# Shaping a minibinder against a CBM-cenC domain-containing protein

The target is a CBM-cenC domain-containing protein from Paenibacillus solanacearum, possibly just one domain of it, and the binder is a 93-residue helical minibinder.

Target sequence: MGSHRRHGTILYRRGRSKRRTIIRRKWPLGRARVKRTAWGSLQNGGFEKATPIQADYWSVSSNDIYFENDYPLFGSRYAVIALSRGEQAVLSQVTLPLHDTDYKLTFWLKRAASPMNGTIRISLIGSSLLPLTYKASAAPYGQWRKFVVTISRRALEPGRSHTLSIRFKAVGSNLLLHMDHVALLPK

Starting design: MSEIEKIKKLVKELIELLKKNKPKMNEYYKDHAEKIIKNLEKLLKGEDAKELKDDVGFLAFKAGVIYDHGGLKKALKEYDKIVEKLAKEFEKV

Modelled complex:
Amino acid sequence: MGSHRRHGTILYRRGRSKRRTIIRRKWPLGRARVKRTAWGSLQNGGFEKATPIQADYWSVSSNDIYFENDYPLFGSRYAVIALSRGEQAVLSQVTLPLHDTDYKLTFWLKRAASPMNGTIRISLIGSSLLPLTYKASAAPYGQWRKFVVTISRRALEPGRSHTLSIRFKAVGSNLLLHMDHVALLPK
Amino acid sequence: MSEIEKIKKLVKELIELLKKNKPKMNEYYKDHAEKIIKNLEKLLKGEDAKELKDDVGFLAFKAGVIYDHGGLKKALKEYDKIVEKLAKEFEKV
């Protein structure tokens, strides 16, 4: 592998459409009828109900967030965040009404290019939760990693919907992230 | 022709291909293509081929996504030829 290996593929690889026979366990879809949904107080956390430009229950602030089916973590789709240097975009959803309990917000990230600088900022609008910021480099290149945020019930307004807002910023470089399996699970 | 001049010629080809195909796009993709065109035109003012490499590559990638999602198969084939040439020129930088 020479010093110009990335040139032979050009710097950024397009996603490819490829049928996969990967056996997936839809967590915990088979148990949804006896307990809460796989996404908890979110809907469509796996982005399965989506076209390339729209995912049910999700709002995107720009066309720099889109949905692909060639390399999902689970199911058939995932979100792609493709931001030019200095740009930002928001992926958001209005939650189901929250219970008076602690929650775990979980999501999976993968960097689809390297090197890469930027931030992912998590906000829950309607709560007193302080925004949480992750560096994009916290997501490994080419591999999925799970992130977990514990949310205290004390920060929530029980019985009310909140807005999960995920802000991506490209800082000092272009940003190409994949996101999948976003869940807000009661404890 | 210098390396920077060869690269800029190929960037202009990417821009022209986007402009040529923009009328075939829905409004969502037209808006995206317009942003890519403006950013590529801005990069044409650059004087250092190494400095252009990452941003040209990324904007070319975003253009390819539009052609693919929009089902513009002829445009995608023309795009692939331009990108292949760009990759070869950037290997020299």

The binder lays helix 3 across the target's strands and loops. Its Phe58 and Phe61 flank target Tyr12, its Asp54 and Asp55 pair with target Arg85, and its Lys62 pairs with target Asp64. Helix 2 rests against target Ile53 and Asn63, while helix 4 reaches target Arg14.

All structures and outcomes here are computed, and none has been confirmed by experiment. Each round makes substitutions in the parent sequence, the best design so far, and is judged against it.

## Round 1: V83I

V83I is predicted to be harmless but brings no gain. In binder helix 4, Val83 only grazes target Ile10, and the larger isoleucine grazes target Gly8 instead. Binder Asp54 and Leu76 lose their packing against target Tyr12 and Arg14, respectively, at no apparent cost. The parent sequence stays.

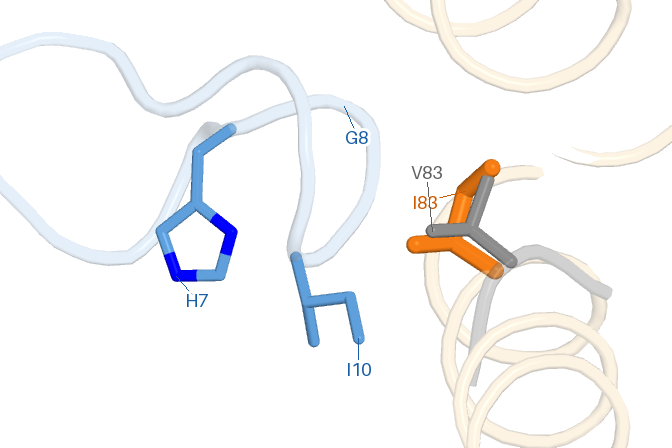
V83I near target His7, Gly8 and Ile10, with the old side chain gray, the new one orange and target residues blue. Each close-up shows one of several predicted models, with close polar atoms joined by dashes; the text follows the consensus of the predictions, so the two can differ.

## Round 2: F61N+E91K

F61N+E91K is expected to reduce affinity sharply, and no reliable binding arrangement emerges. Binder Phe61, in helix 3, lies against target Tyr12, Arg13, Arg14 and Leu176, whereas Glu91 in helix 4 only brushes target His7. Losing the ring is the likelier cause, but the pair cannot establish that. Both substitutions are dropped.

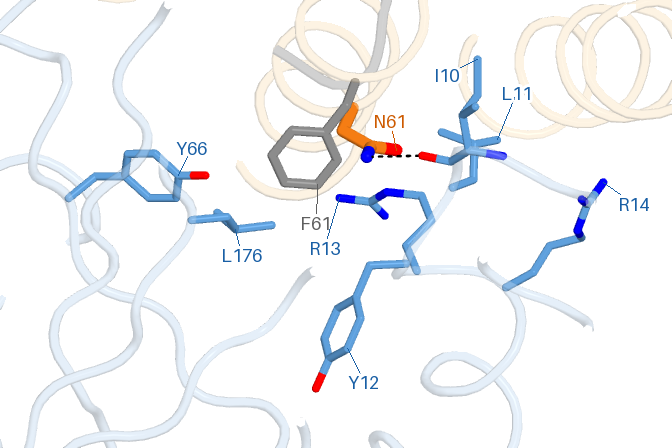
F61N with target Tyr12, Arg13, Arg14 and Leu176.

## Round 3: D55N+F58L

This pair is predicted to be very harmful and is rejected. In helix 3, binder Asp55 forms a salt bridge with target Arg85 and a hydrogen bond to Asn174, while Phe58 nestles among target Tyr12, Ala82, Leu83, Ser84 and Asn174. Asparagine removes the charge and leucine offers less surface. Either could explain why the complex becomes uncertain.

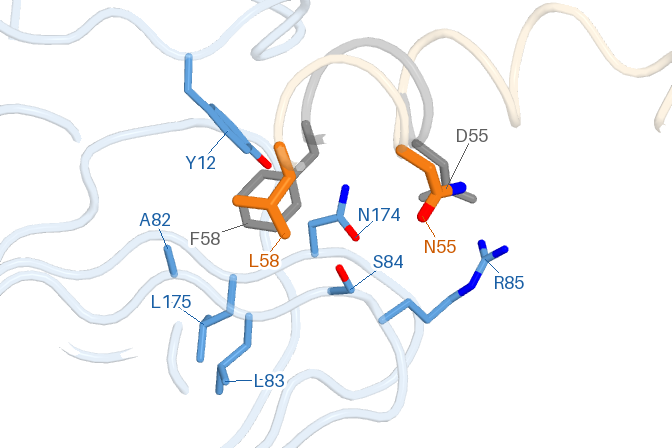
D55N+F58L with target Tyr12, Ala82, Leu83, Ser84, Arg85 and Asn174.

## Round 4: A87Q

Predicted affinity is essentially unchanged by A87Q. Binder Ala87, in helix 4, hardly reaches target His7, while the longer glutamine meets target Leu11 and hydrogen-bonds to Arg13. New contacts do not always make a better design, and alanine is retained.

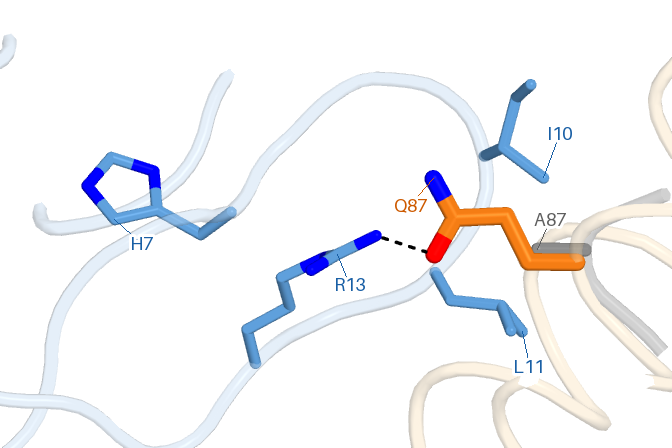
A87Q with target His7, Leu11 and Arg13.

## Round 5: F61K

A large loss of affinity is expected from F61K, and the binder can no longer be placed reliably. Lysine replaces a flat ring with a flexible, positively charged chain beside target Arg13 and Arg14. Lost packing probably matters, and charge repulsion may add to it. Phe61 stays.

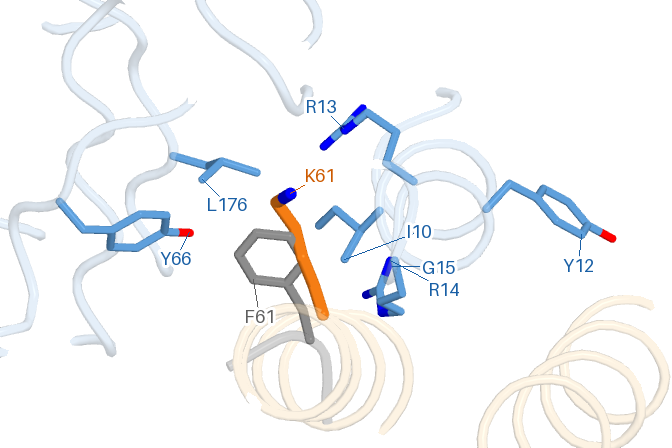
F61K with target Tyr12, Arg13, Arg14 and Leu176.

## Round 6: F61V

F61V is predicted to be severely harmful, again leaving the binding arrangement in doubt. Valine is hydrophobic, but short and less suited to a helix. Greasiness alone seems insufficient here, perhaps because spanning target Tyr12, Arg14 and Leu176 takes a broad side chain. The substitution is discarded.

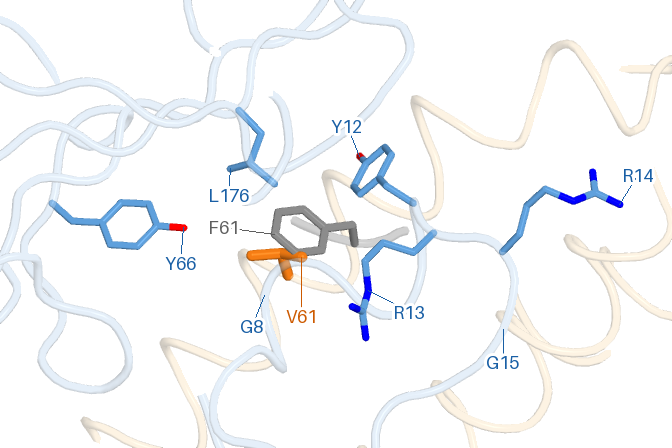
F61V with target Tyr12, Arg13, Arg14 and Leu176.

## Round 7: E47K+K77E

Together, these charge reversals are predicted to be harmless. Binder position 47 lies in a loop and position 77 in helix 4, and neither keeps a lasting contact with the target before or after. With nothing gained, the parent sequence stands.

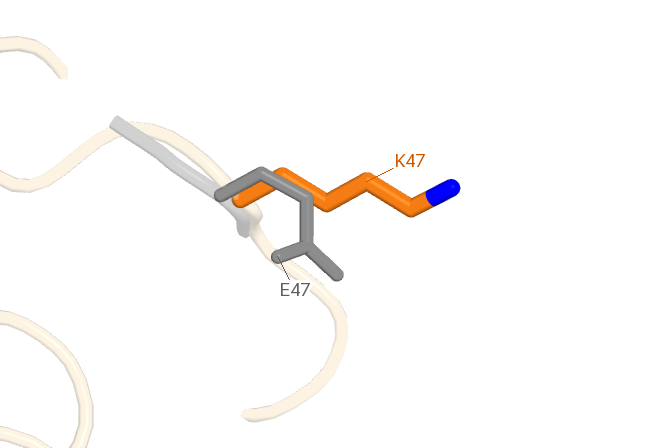
E47K, with no target residue close enough to be drawn.

## Round 8: D31K+F58H

D31K+F58H is expected to reduce affinity greatly and yields no dependable complex. Binder Asp31, in helix 2, only skims target Asn63. Histidine keeps a ring at position 58, but a smaller, more polar one that may fit poorly against target Tyr12 and Leu83. The charge reversal could also contribute, and neither substitution is kept.

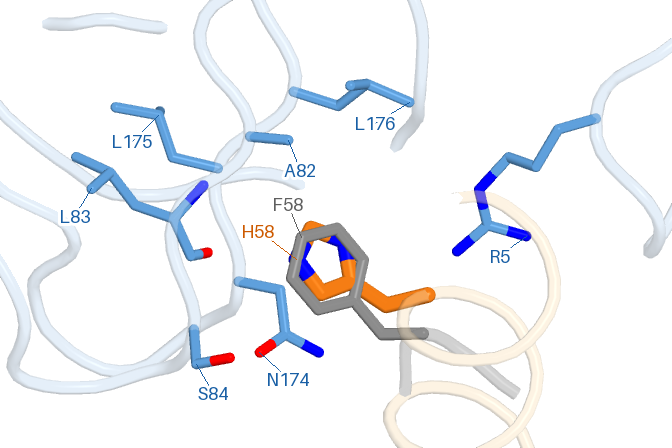
F58H with target Ala82, Leu83, Ser84 and Asn174.

## Round 9: K62M

K62M is predicted to be harmful, and the binder's position becomes uncertain. From helix 3, Lys62 makes a salt bridge with target Asp64 and a hydrogen bond to the backbone of target Ala82. Methionine has similar reach but can supply neither, suggesting that the charged tip matters. Lysine remains.

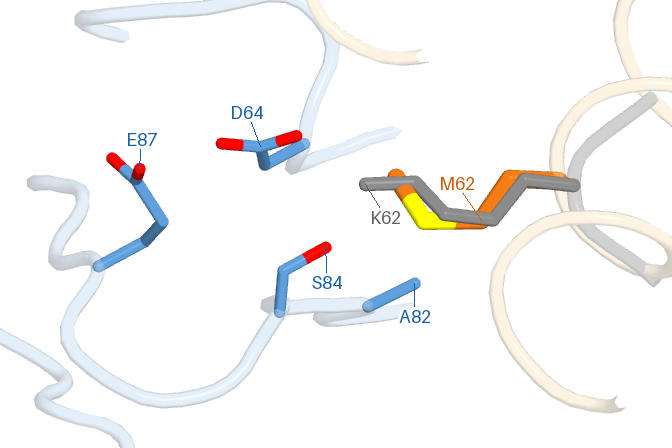
K62M with target Asp64, Ala82, Ser84 and Glu87.

## Round 10: L59Y

Affinity is expected to fall steeply with L59Y, which is rejected. Binder Leu59, in helix 3, has only a glancing contact with target Ser84, too little to explain the result. Tyrosine might crowd the interface or disturb the binder's own core, but there is no trustworthy complex to check.

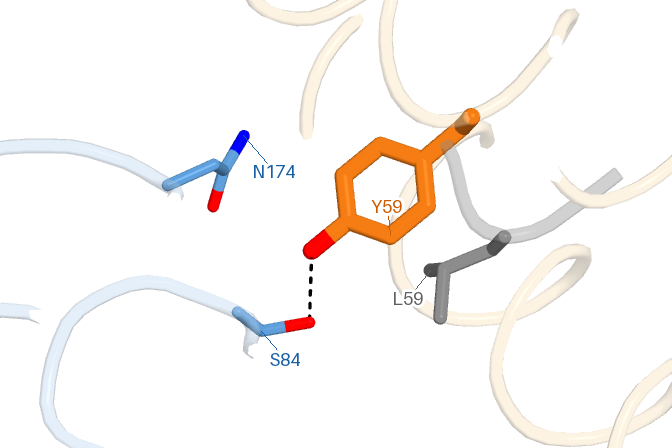
L59Y with target Ser84 and Asn174.

## Round 11: H69G+A87R

H69G+A87R is predicted to be strongly harmful, with no convincing placement of the binder. Binder His69, in helix 3, rests against target Pro52, Tyr66 and Glu68 and hydrogen-bonds to the last. Glycine removes that side chain and can loosen a helix, while arginine at binder position 87 may put positive charge near target Arg13. Their effects cannot be separated, and both are dropped.

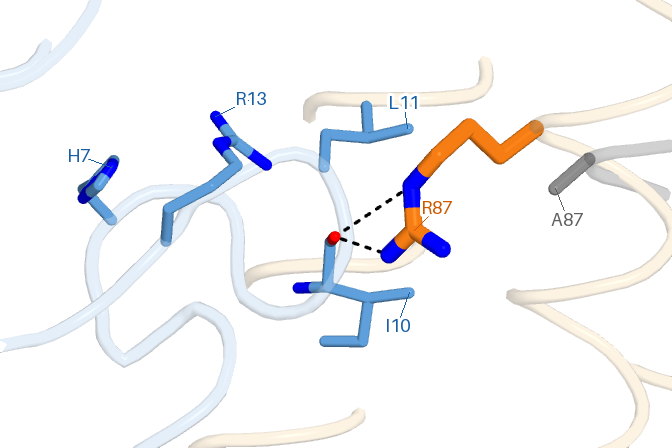
A87R with target His7, Ile10, Leu11 and Arg13.

## Round 12: D31N+H32F

D31N+H32F is expected to enhance affinity. In helix 2, binder Asn31 skims target Asn63 much as aspartate did. Phe32 still lies against Asn63 but gives up histidine's hydrogen bond. Elsewhere, binder His69 and Leu76 lose their packing against target Tyr66 and Arg14, respectively.

These contacts do not explain the gain. A larger ring or less negative charge near target Asp64 might help, but neither substitution can take sole credit. This design becomes the parent sequence.

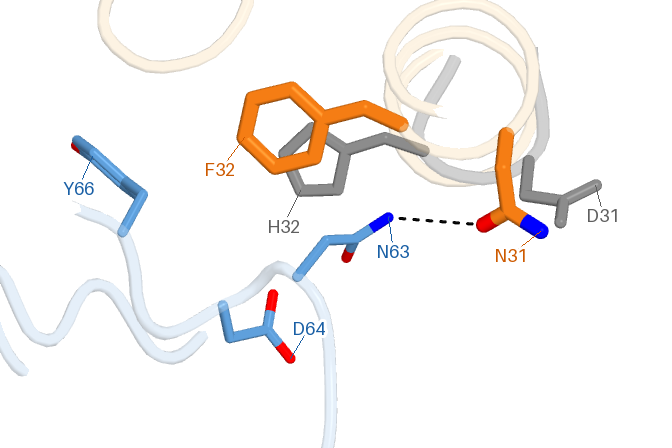
D31N+H32F with target Asn63, Asp64 and Tyr66.

## Round 13: N31A+K35L

A steep drop in affinity is predicted for N31A+K35L. Binder Ala31 keeps the faint contact with target Asn63. Also in helix 2, Lys35 forms a salt bridge with target Asp64, whereas leucine merely grazes target Asp64 and Glu87. Binder Lys62 gains packing against target Ala82, without rescuing the design. The lost bridge is the likelier cause, though it is not tested alone, and the pair is discarded.

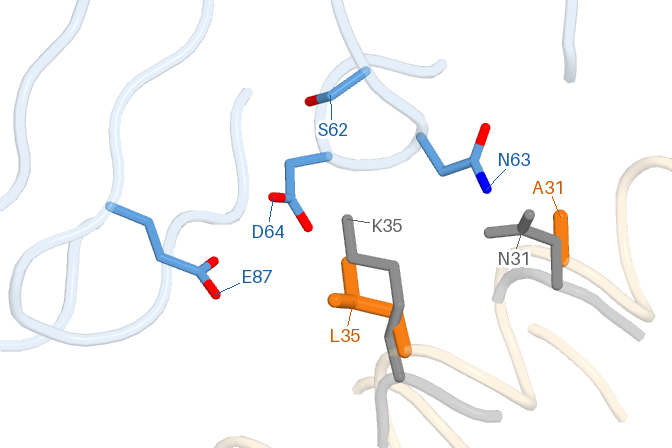
N31A+K35L with target Asn63, Asp64 and Glu87.

## Round 14: D54M

D54M is expected to reduce affinity. Binder Asp54, in helix 3, lies against target Leu11 and Tyr12, hydrogen-bonds to Tyr12 and Asn174, and forms a salt bridge with Arg85. Methionine retains only the Leu11 contact, which apparently cannot replace that polar network. Aspartate stays.

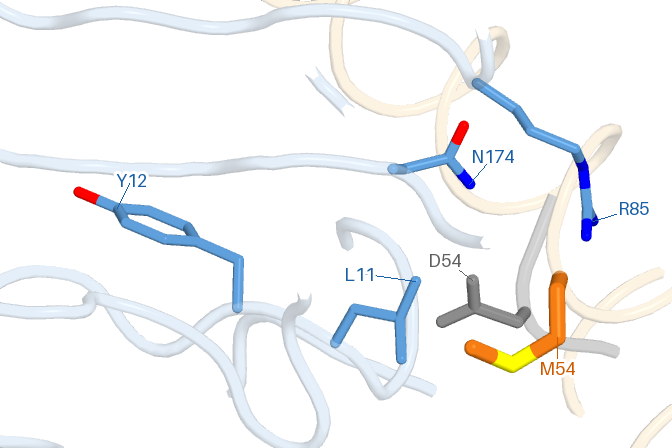
D54M with target Leu11, Tyr12, Arg85 and Asn174.

## Round 15: F61N

On its own, in the current parent sequence, F61N is predicted to be harmful. Asparagine trades the ring's broad contacts for one with target Leu11, and the binder shifts. Binder Phe32 now meets target Tyr66 and Lys62 packs against target Ala82, but Asp54 loses its bonds to target Arg85 and Asn174. The Phe61 ring thus seems to help hold the helix in position, and it is retained.

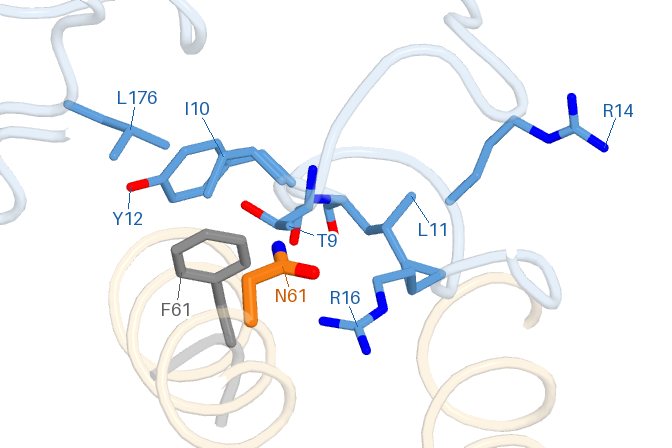
F61N with target Leu11, Tyr12, Arg14 and Leu176.

## Round 16: F32Y

F32Y is predicted to be helpful. Binder Tyr32 rests against target Asn63 as phenylalanine did, with no new hydrogen bond of its own. Binder Lys62, however, gains packing against target Ala82, a hydrogen bond to Ser84 and a salt bridge with Glu87. The hydroxyl may suit this polar edge and subtly adjust the fit. Tyr32 enters the parent sequence.

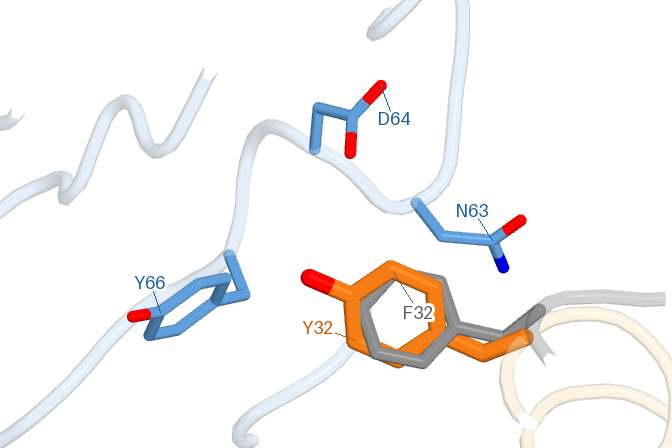
F32Y with target Asn63, Asp64 and Tyr66.

## Round 17: I82E

I82E is expected to enhance affinity, although binder position 82, in helix 4, has no lasting target contact before or after. Binder Asn39 gains a hydrogen bond to target Glu87, binder Glu51 settles against target Arg85, and the backbone of binder Gly64 hydrogen-bonds to target Arg14. Lys62 loses the contacts it just gained. The effect appears indirect, perhaps through helix packing or added negative charge facing an arginine-rich target. Glu82 is kept.

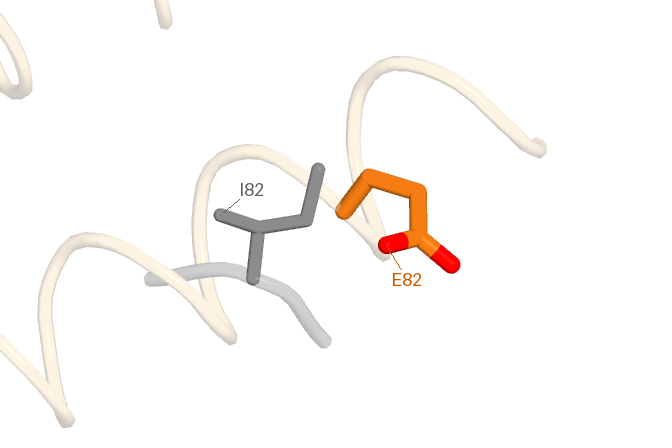
I82E, with no target residue close enough to be drawn.

## What this target wants from a binder

The best design carries D31N+H32Y+I82E. It is predicted to bind far better than the starting design, with a confidently modelled interface.

Final design: MSEIEKIKKLVKELIELLKKNKPKMNEYYKNYAEKIIKNLEKLLKGEDAKELKDDVGFLAFKAGVIYDHGGLKKALKEYDKEVEKLAKEFEKV

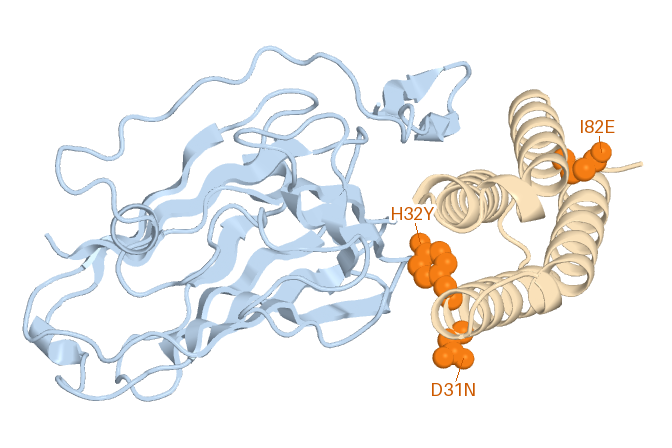
The final complex, with the target pale blue, the binder pale orange and side chains that differ from the start as orange spheres.

The predictions favor a helix 3 with large aromatic rings on either side of target Tyr12. Binder Phe61 has the clearest support, since asparagine, lysine and valine all fare worse. Phe58 also looks important, though it is only replaced alongside other substitutions.

Around those rings, the predictions favor complementary charges. Binder Asp54 and Asp55 face target Arg85 and Asn174, and binder Lys35 and Lys62 face target Asp64, with Asp54 and Lys62 each supported by a single substitution. In the final model, binder Asp68, Asp80 and Glu84 also pair with target Arg14, and Glu91 with target Arg13. At the edge, tyrosine is preferred at binder position 32 beside target Asn63, with Asn31 retained next to it. Away from the interface, glutamate is preferred to isoleucine at binder position 82.

The predictions argue against shrinking the central rings, replacing salt-bridging residues with hydrophobic ones, or putting tyrosine at binder position 59. More tentatively, they favor keeping binder His69 against target Pro52, Tyr66 and Glu68.